Side-chain chemistry of a minibinder against a bacterial cobalt transporter

A helical surface that mixes charged and nonpolar side chains poses a particular chemical problem: a binder must cover the greasy parts while leaving the charges paired or in contact with water. The target here, a bacterial cobalt transporter, presents such a surface to an 83-residue minibinder.

Target sequence: MHVTNEDHSHCGCCHDHGHEHEHMHDHEHNEHAHGEQSMDEDTAVLAYMLDHNKHHAQELAVIAKHLREQGKEDAAAQVERGVEDFEKGNMRLSIALSLLK

Starting binder sequence: LLGKFERNIKIAKIKIARIPSPKTRRTARVHLNKIIEIFNEARRVENAIRREGGSYAALRRLRSLMEMMEIVMADIKTIIANA

Predicted structure:
């Protein structure tokens, strides 16, 4: 049982006015970001869940392939659309994670 | 096929650089970086289709990547309009 209720939630991720690091690369957003060792617990859980969701999407794609091989085409099509929906959700979570770093 | 997205990304880069608020500009750049990543993957898929022919899976993948780019571009346009 963890004391996770007090300190996590603050939305400090964005007040960095920063220096102008706009001078060149669009990916120059400090991949180490503010990422000292005390990453916010919500950020860490989000990163963990995003990684798991990507793995689940891959497993679902395999399931869809097997369903088609069994001739269950209507079900396979729904699973394929579900994988695409997971990918869109994962894209949004990835953006959120980048905004927190 | 992807020319629309390429043109819109170039326009977005220019407009994002002009956003006065550093925080808003950073938010827009995070979205811009994501759509550029997706565009590069879509380009790789498109090139493979041209070289090897389009399998069902490859054509579905390309369509899905384009849908994701539409979503991110709409978000970018909203950020710019509110900036």
């Amino acid at each position: 049982m963890h004391v996770t209720n007090e300190d996590h939630s603050h939305c400090g991720c964005c007040h960095d006015h920063g220096h102008e690091h706009e001078h060149m690369h669009d990916h120059e957003h400090n991949e180490h970001a503010h990422g000292e060792q005390s990453m916010d617990e919500d950020t860490a859980v989000l990163a963990y869940m995003l990684d798991h969701n990507k793995h689940h999407a891959q497993e679902l794609a395999v399931i869809a392939k097997h369903l088609r091989e069994q001739g269950k085409e209507d079900a396979a099509a729904q699973v394929e659309r579900g994988v695409e929906d997971f990918e869109k959700g994962n894209m949004r979570l990835s953006i959120a994670l980048s905004l927190l770093k | 096929l992807l020319g629309k997205f390429e043109r819109n990304i170039k326009i977005a880069k220019i407009k994002i650089a002009r956003i006065p608020s550093p925080k808003t500009r950073r938010t827009a750049r995070v979205h811009l970086n994501k759509i550029i990543e997706i565009f590069n993957e879509a380009r790789r898929v498109e090139n493979a289709i041209r070289r090897e022919g389009g399998s069902y899976a490859a054509l579905r993948r390309l369509r899905s990547l384009m849908e994701m780019m539409e979503i991110v571009m709409a978000d970018i346009k909203t950020i710019i309009a509110n900036a």

All structures and effects of mutation are computed by a structure prediction model, and none is measured. Each candidate carries mutations in the binder and is compared with the reference, the best design up to that point. Initially, binder helix 2 lies against target Met91, Ser94, Ile95, Ser98 and Leu99. Helix 3 shares Met91 and runs along a charged stretch of the target that includes Glu80, Glu84, Glu87, Lys88 and Arg92.

The first candidate carries S64R, in helix 3, where the serine packs against target Glu84. The mutation is predicted to make binding much weaker. The arginine retains that contact and forms a salt bridge with target Glu87, but binder Tyr56 loses its hydrogen bonds to target Arg68 and Glu80, along with its packing on Arg68. The new ion pair apparently does not pay for this disruption farther along the helix.

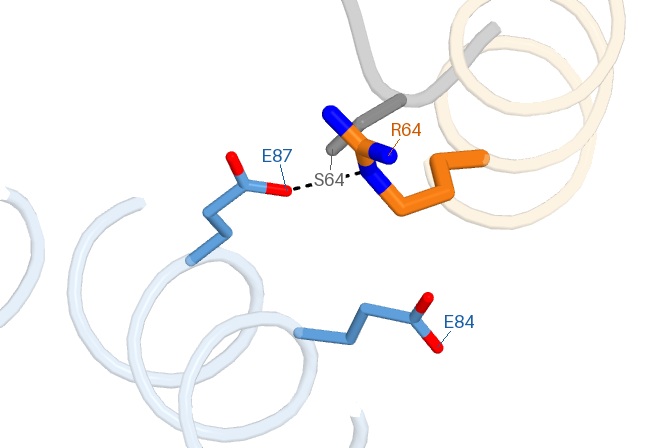
S64R near target Glu84 and Glu87, with the old side chain in gray, the new one in orange and target residues in blue. In every panel, a dashed line is a polar contact in that particular model; only those that persist from model to model count as bonds in the text.

K23V replaces a helix 2 lysine that has no steady contact with the target. As a result, predicted affinity is neither gained nor lost. The valine also stays clear of the target, so the lost charge probably has no part in the interface.

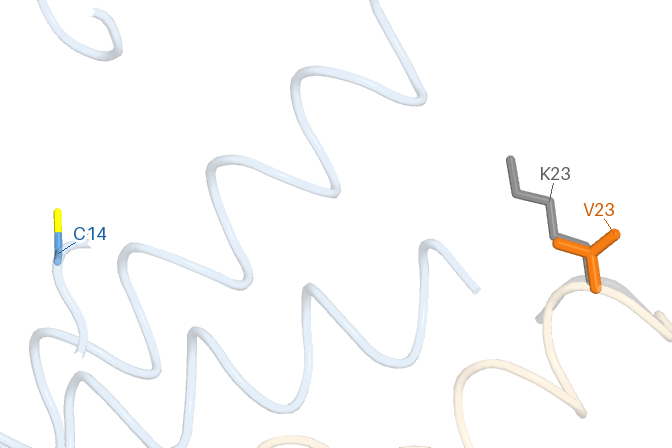
K23V, shown with target Cys14.

R25S shortens another helix 2 residue without a stable partner on the target. Per the model, it probably does not alter affinity. The serine finds no partner either, and the arginine seems dispensable.

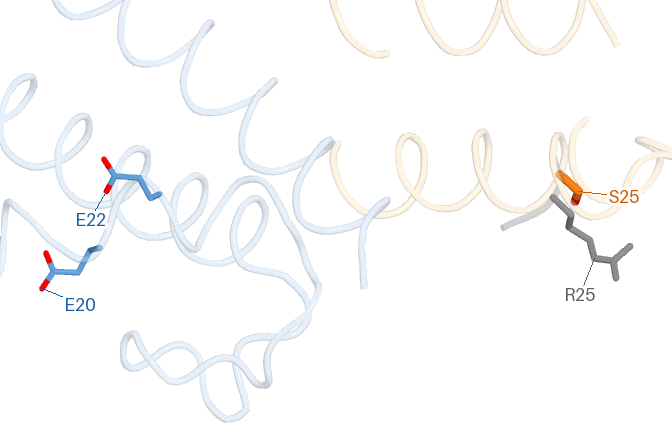
R25S, shown with target Glu20 and Glu22.

V30L enlarges a helix 2 valine that rests on target Ile95, Ser98 and Leu99. This makes modelled binding weaker. Leucine keeps Ser98 and Leu99 but no longer meets Ile95. Both side chains are nonpolar, so the likely issue is shape, with the compact valine fitting better.

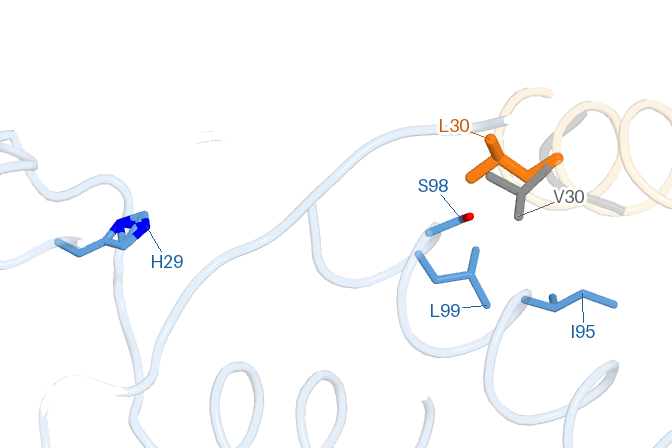
V30L with target His29, Ile95, Ser98 and Leu99.

L32M changes a helix 2 leucine that does not engage the target. Computed affinity neither rises nor falls as a result. Methionine, similarly hydrophobic but more flexible, also remains outside the interface.

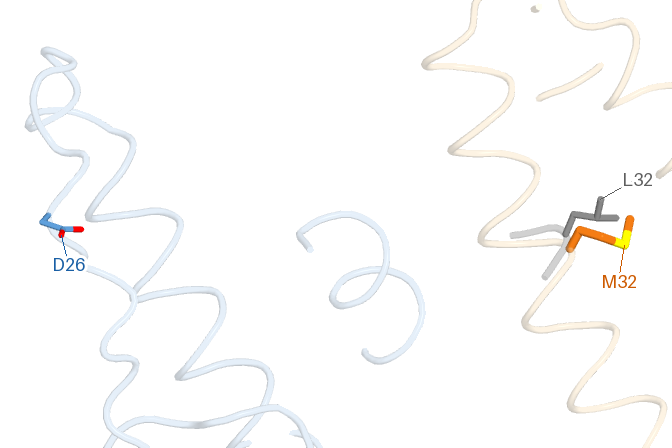
L32M, shown with target Asp26.

The next candidate combines L32M with E67Q. In helix 3, Glu67 packs on and forms a salt bridge with target Lys88, while sitting near the like charge of target Glu84. Per the model, the pair probably leaves affinity unchanged. Met32 remains free, and Gln67 packs on and hydrogen-bonds to Lys88. Binder Arg60 gains a hydrogen bond to the backbone of target Glu80, while binder Ser64 leaves Glu84. Neutralizing position 67 removes an attraction and a repulsion together, which may roughly cancel.

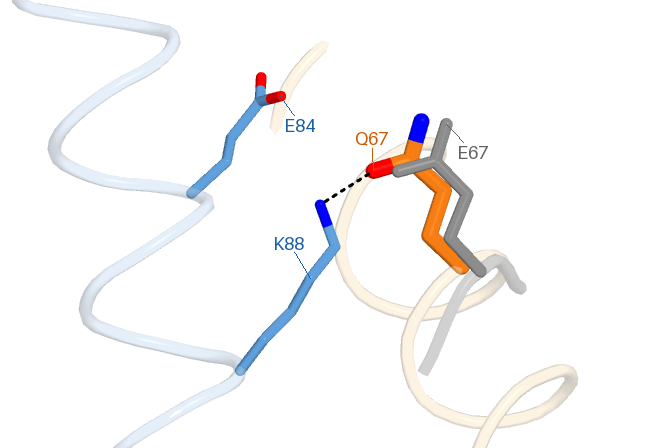
E67Q with target Glu84 and Lys88.

K23D reverses the charge of the unengaged binder Lys23. Binding is predicted to be no different. The aspartate makes no lasting contact, further evidence that charge at this position matters little.

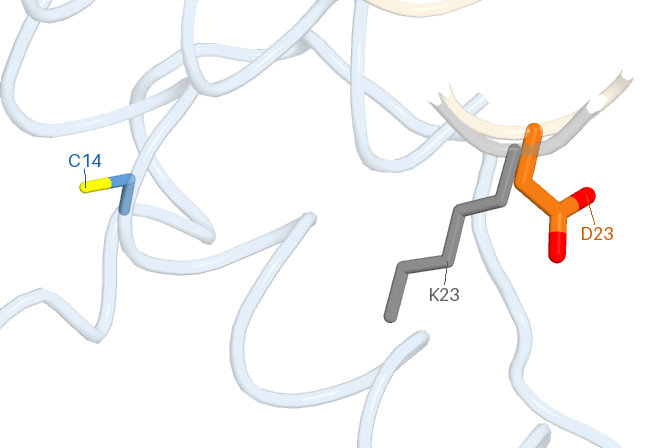
K23D, shown with target Cys14.

K23M and V30Q together alter that free lysine and the valine lying on target Ile95, Ser98 and Leu99. As a result, predicted affinity is lost. Met23 touches nothing steadily. Gln30 hydrogen-bonds to Ser98 and packs on Ser98 and Leu99, but loses Ile95. The binder shifts, and its Arg26 comes to rest on Leu99. Given the tolerance of position 23, the likelier cause is Gln30, which like leucine is longer than valine, although it is not tested alone.

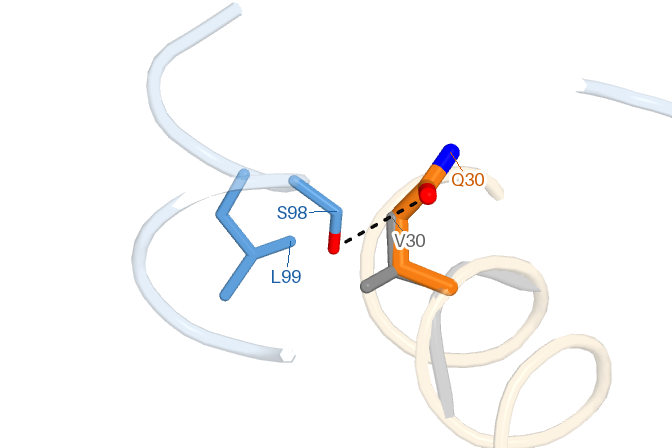
V30Q with target Ser98 and Leu99, the old binder overlaid on the new pose.

K34Y replaces a helix 2 lysine that packs on target Met91 and Ile95 and hydrogen-bonds to target Ser94. Per the model, it probably lowers affinity. The tyrosine packs on Ser94 and Ile95 and hydrogen-bonds to Ser98 and the Ser94 backbone, but gives up Met91. The pose also moves, separating binder Ile38 from Met91 and binder Met68 from target Glu87. These wider packing losses may outweigh the new hydrogen bonds.

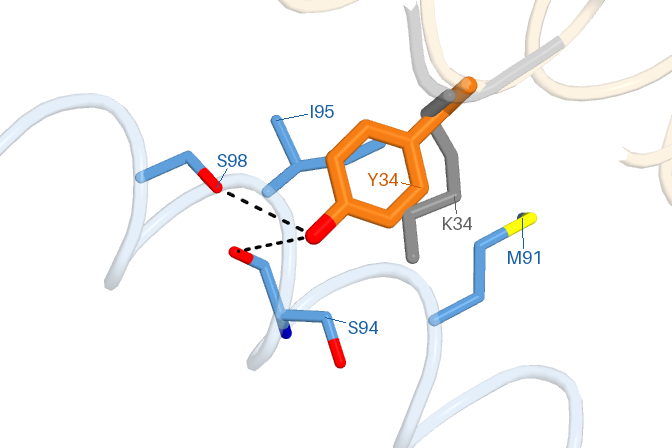
K34Y with target Met91, Ser94, Ile95 and Ser98.

R60A and I71V trim two helix 3 residues. Arg60 packs on target Glu80 and forms a salt bridge with target Glu84, while Ile71 lies against target Lys88 and Met91. Together the mutations make predicted binding weaker. Ala60 no longer reaches the target, and Val71 retains only Met91. Either loss could be responsible, and this candidate cannot separate them.

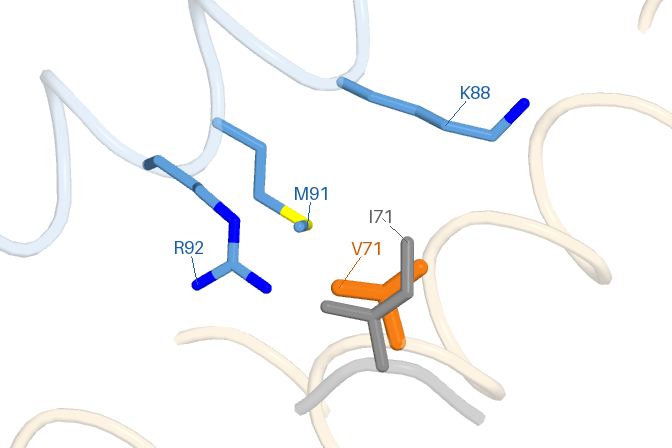
I71V with target Lys88, Met91 and Arg92.

K23Y is paired with V72I, which enlarges a helix 3 valine packed on target Met91. Modelled affinity is neither gained nor lost as a result. Tyr23 stays out of contact, and Ile72 meets the same methionine. The extra methyl group seems to be accommodated without finding a new partner.

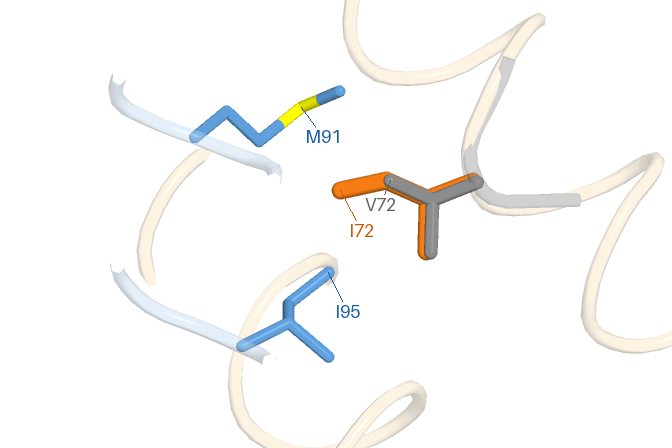
V72I with target Met91 and Ile95.

K23Y next accompanies K34W, at the lysine that touches target Met91, Ser94 and Ile95. According to the model, the combination probably does not alter affinity. Tyr23 is again unengaged, while Trp34 packs on Ser94 and Ile95 and hydrogen-bonds to target Ser98. Like tyrosine, it gives up Met91, but here the pose and the other contacts hold. That may be why this ring is tolerated, though the contacts do not explain why the smaller ring is the more disruptive.

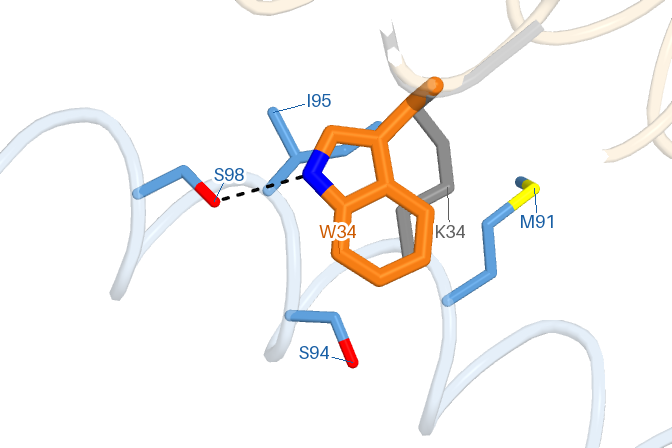
K34W with target Met91, Ser94, Ile95 and Ser98.

N33Q lengthens a helix 2 asparagine that has no persistent target contact. Computed binding is no different. The glutamine keeps the same amide chemistry and still does not engage the target.

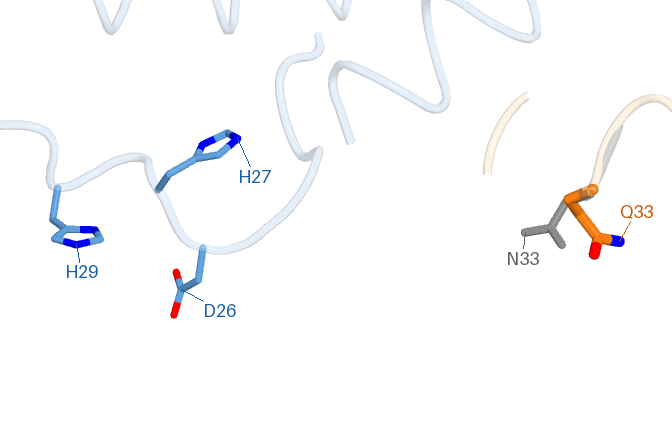
N33Q, shown with target Asp26, His27 and His29.

R60Y puts an aromatic ring in place of the arginine that packs on target Glu80 and pairs with target Glu84. As a result, predicted affinity falls. The tyrosine packs on both glutamates and hydrogen-bonds to Glu84. It seems to give up the salt bridge without reaching enough new surface to compensate.

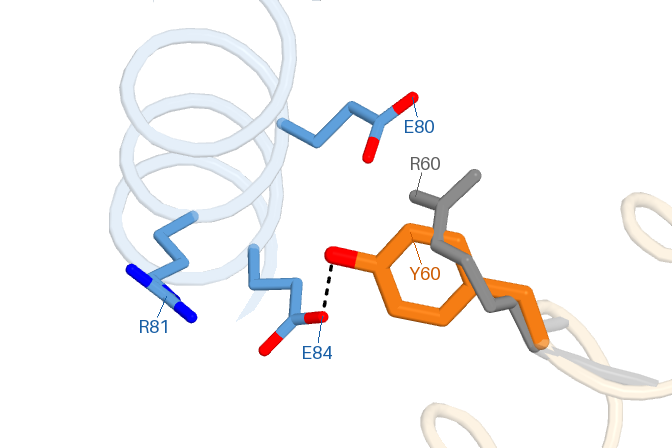
R60Y with target Glu80, Arg81 and Glu84, the old binder overlaid on the new pose.

R25F introduces a ring at binder Arg25, which makes no steady target contact. Per the model, it probably lowers affinity sharply, and the binder can no longer be placed with confidence. The contacts do not explain this. Since serine is tolerated here, the bulky hydrophobic group is a more plausible cause than the missing charge.

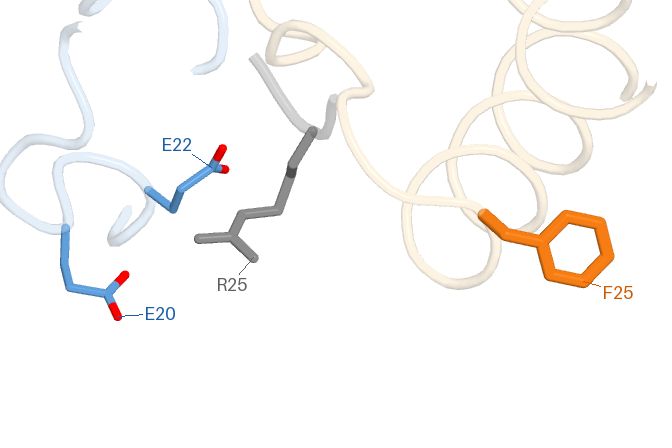
R25F with target Glu20 and Glu22, the variant overlaid on the earlier design's pose.

H31Y and R60W change a helix 2 histidine lying on target Ile95 and the arginine that meets target Glu80 and Glu84. The pair is predicted to make binding stronger, and both mutations are carried into a new reference. Tyr31 still packs on Ile95. Trp60 packs on both glutamates, hydrogen-bonds to Glu84 and extends to target Ala61 and Val83. The pose shifts, and binder Ser64 leaves Glu84. The indole's reach to nonpolar surface that Tyr60 misses is a plausible source of the gain, but this candidate alone cannot divide the credit.

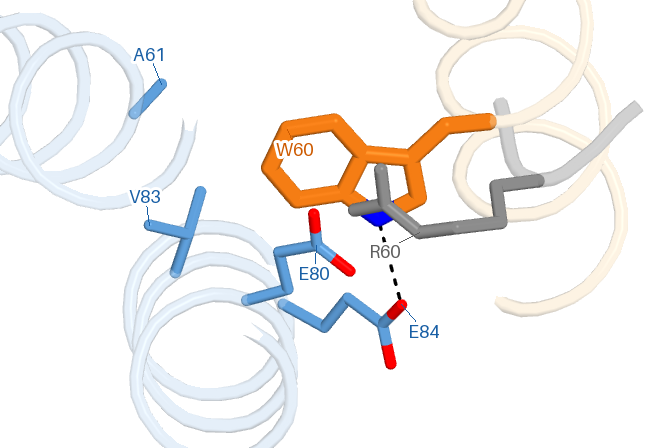
R60W with target Ala61, Glu80, Val83 and Glu84.

In the new reference, R26W replaces a helix 2 arginine that hydrogen-bonds to the backbone of target Lys101. Expected affinity is neither gained nor lost as a result. The tryptophan packs on target Leu99 instead, and a salt bridge between binder Arg63 and target Glu84 disappears. The added nonpolar contact may about offset the polar losses.

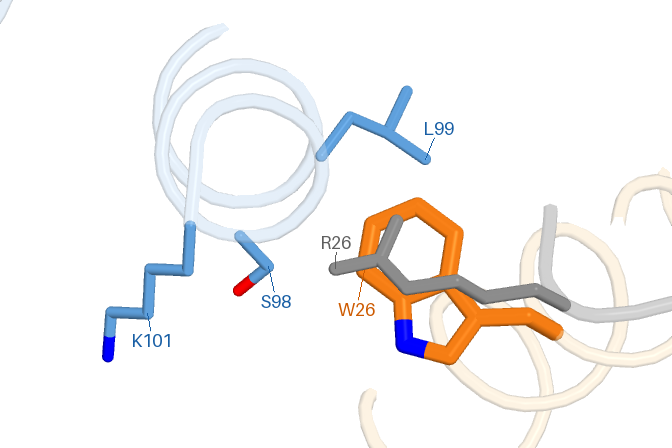
R26W with target Ser98, Leu99 and Lys101.

S64R is now made in the reference containing Tyr31 and Trp60, where the serine hydrogen-bonds to target Glu87. Per the model, it probably boosts affinity, and this candidate becomes the reference. Arg64 packs on target Glu84 and Glu87 and forms a salt bridge with Glu87. The same ion pair appears in the first candidate, but this time binder Tyr56 keeps its contacts, which likely allows the charge match to pay off.

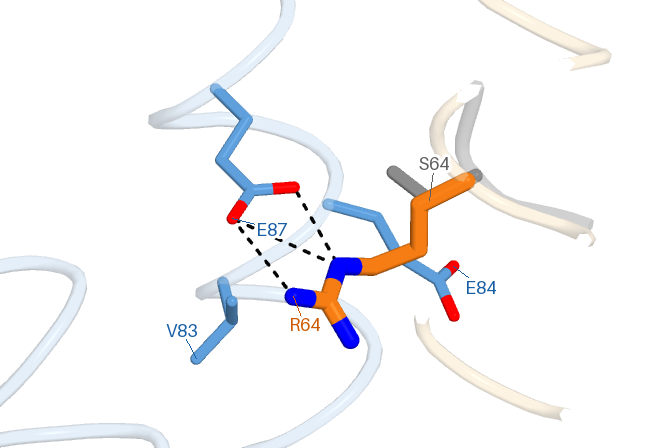
S64R with target Val83, Glu84 and Glu87.

W60R restores the original arginine in place of the tryptophan, which in this reference packs on target Ala61, Glu80 and Val83 and hydrogen-bonds to target Glu84. It makes predicted binding much weaker and is not kept. Arg60 holds only a salt bridge with Glu84, and binder Tyr56 again loses its hold on target Arg68 and its hydrogen bond to target Glu80. This reversion isolates Trp60 as important in this background. Both candidates with arginine at 60 and 64 suffer the same Tyr56 losses, suggesting that two positive side chains one turn apart crowd or repel each other and unsettle this end of the helix.

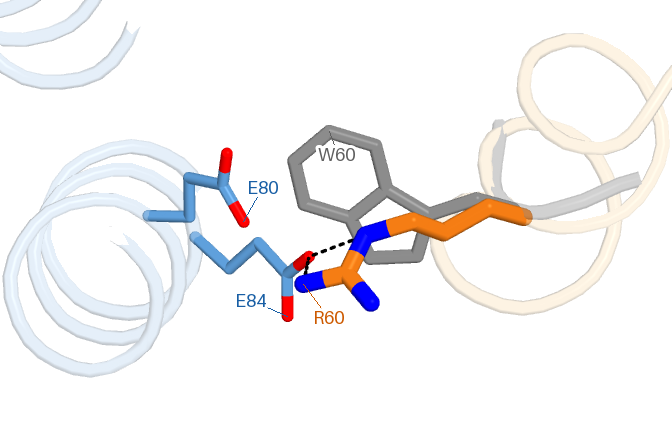
W60R with target Glu80 and Glu84, the old binder overlaid on the new pose.

The best design overall carries H31Y, R60W and S64R. It is predicted to bind far better than the starting design, with a confidently modelled interface. The contribution of Tyr31 by itself remains unknown.

Final binder sequence: LLGKFERNIKIAKIKIARIPSPKTRRTARVYLNKIIEIFNEARRVENAIRREGGSYAALWRLRRLMEMMEIVMADIKTIIANA

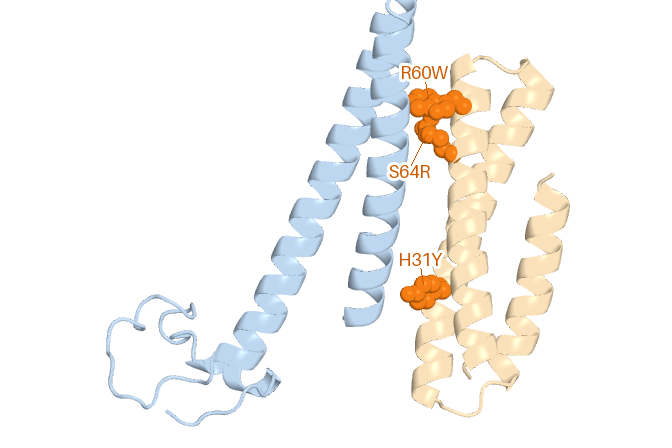
The final complex, with the target in pale blue, the binder in pale orange and side chains that differ from the start as orange spheres.

For this target, the predictions favor a binder whose helix 3 combines aromatic packing with well-placed charges. Tyr56 packs on and hydrogen-bonds to target Arg68 and Glu80. Position 60 is best as tryptophan, covering target Ala61 and Val83 while hydrogen-bonding to Glu84, and alongside it position 64 favors arginine paired with target Glu87. Binder Glu67 and Asp75 pair with target Lys88 and Arg92, although glutamine also serves at 67. The binder's hydrophobic Ile38, Met68, Ile71 and Val72 surround target Met91.

On helix 2, the predictions favor a compact valine at 30 against target Ser98 and Leu99, and keep lysine at 34 and a ring at 31 on target Ile95. Tryptophan is tolerated at 26 and 34, and positions 23, 32 and 33 offer no gain with the residues tried. The changes to avoid, by the same predictions, are arginine at both 60 and 64, longer side chains at 30, tyrosine at 34 or 60, phenylalanine at 25, and shortening 60 and 71 together.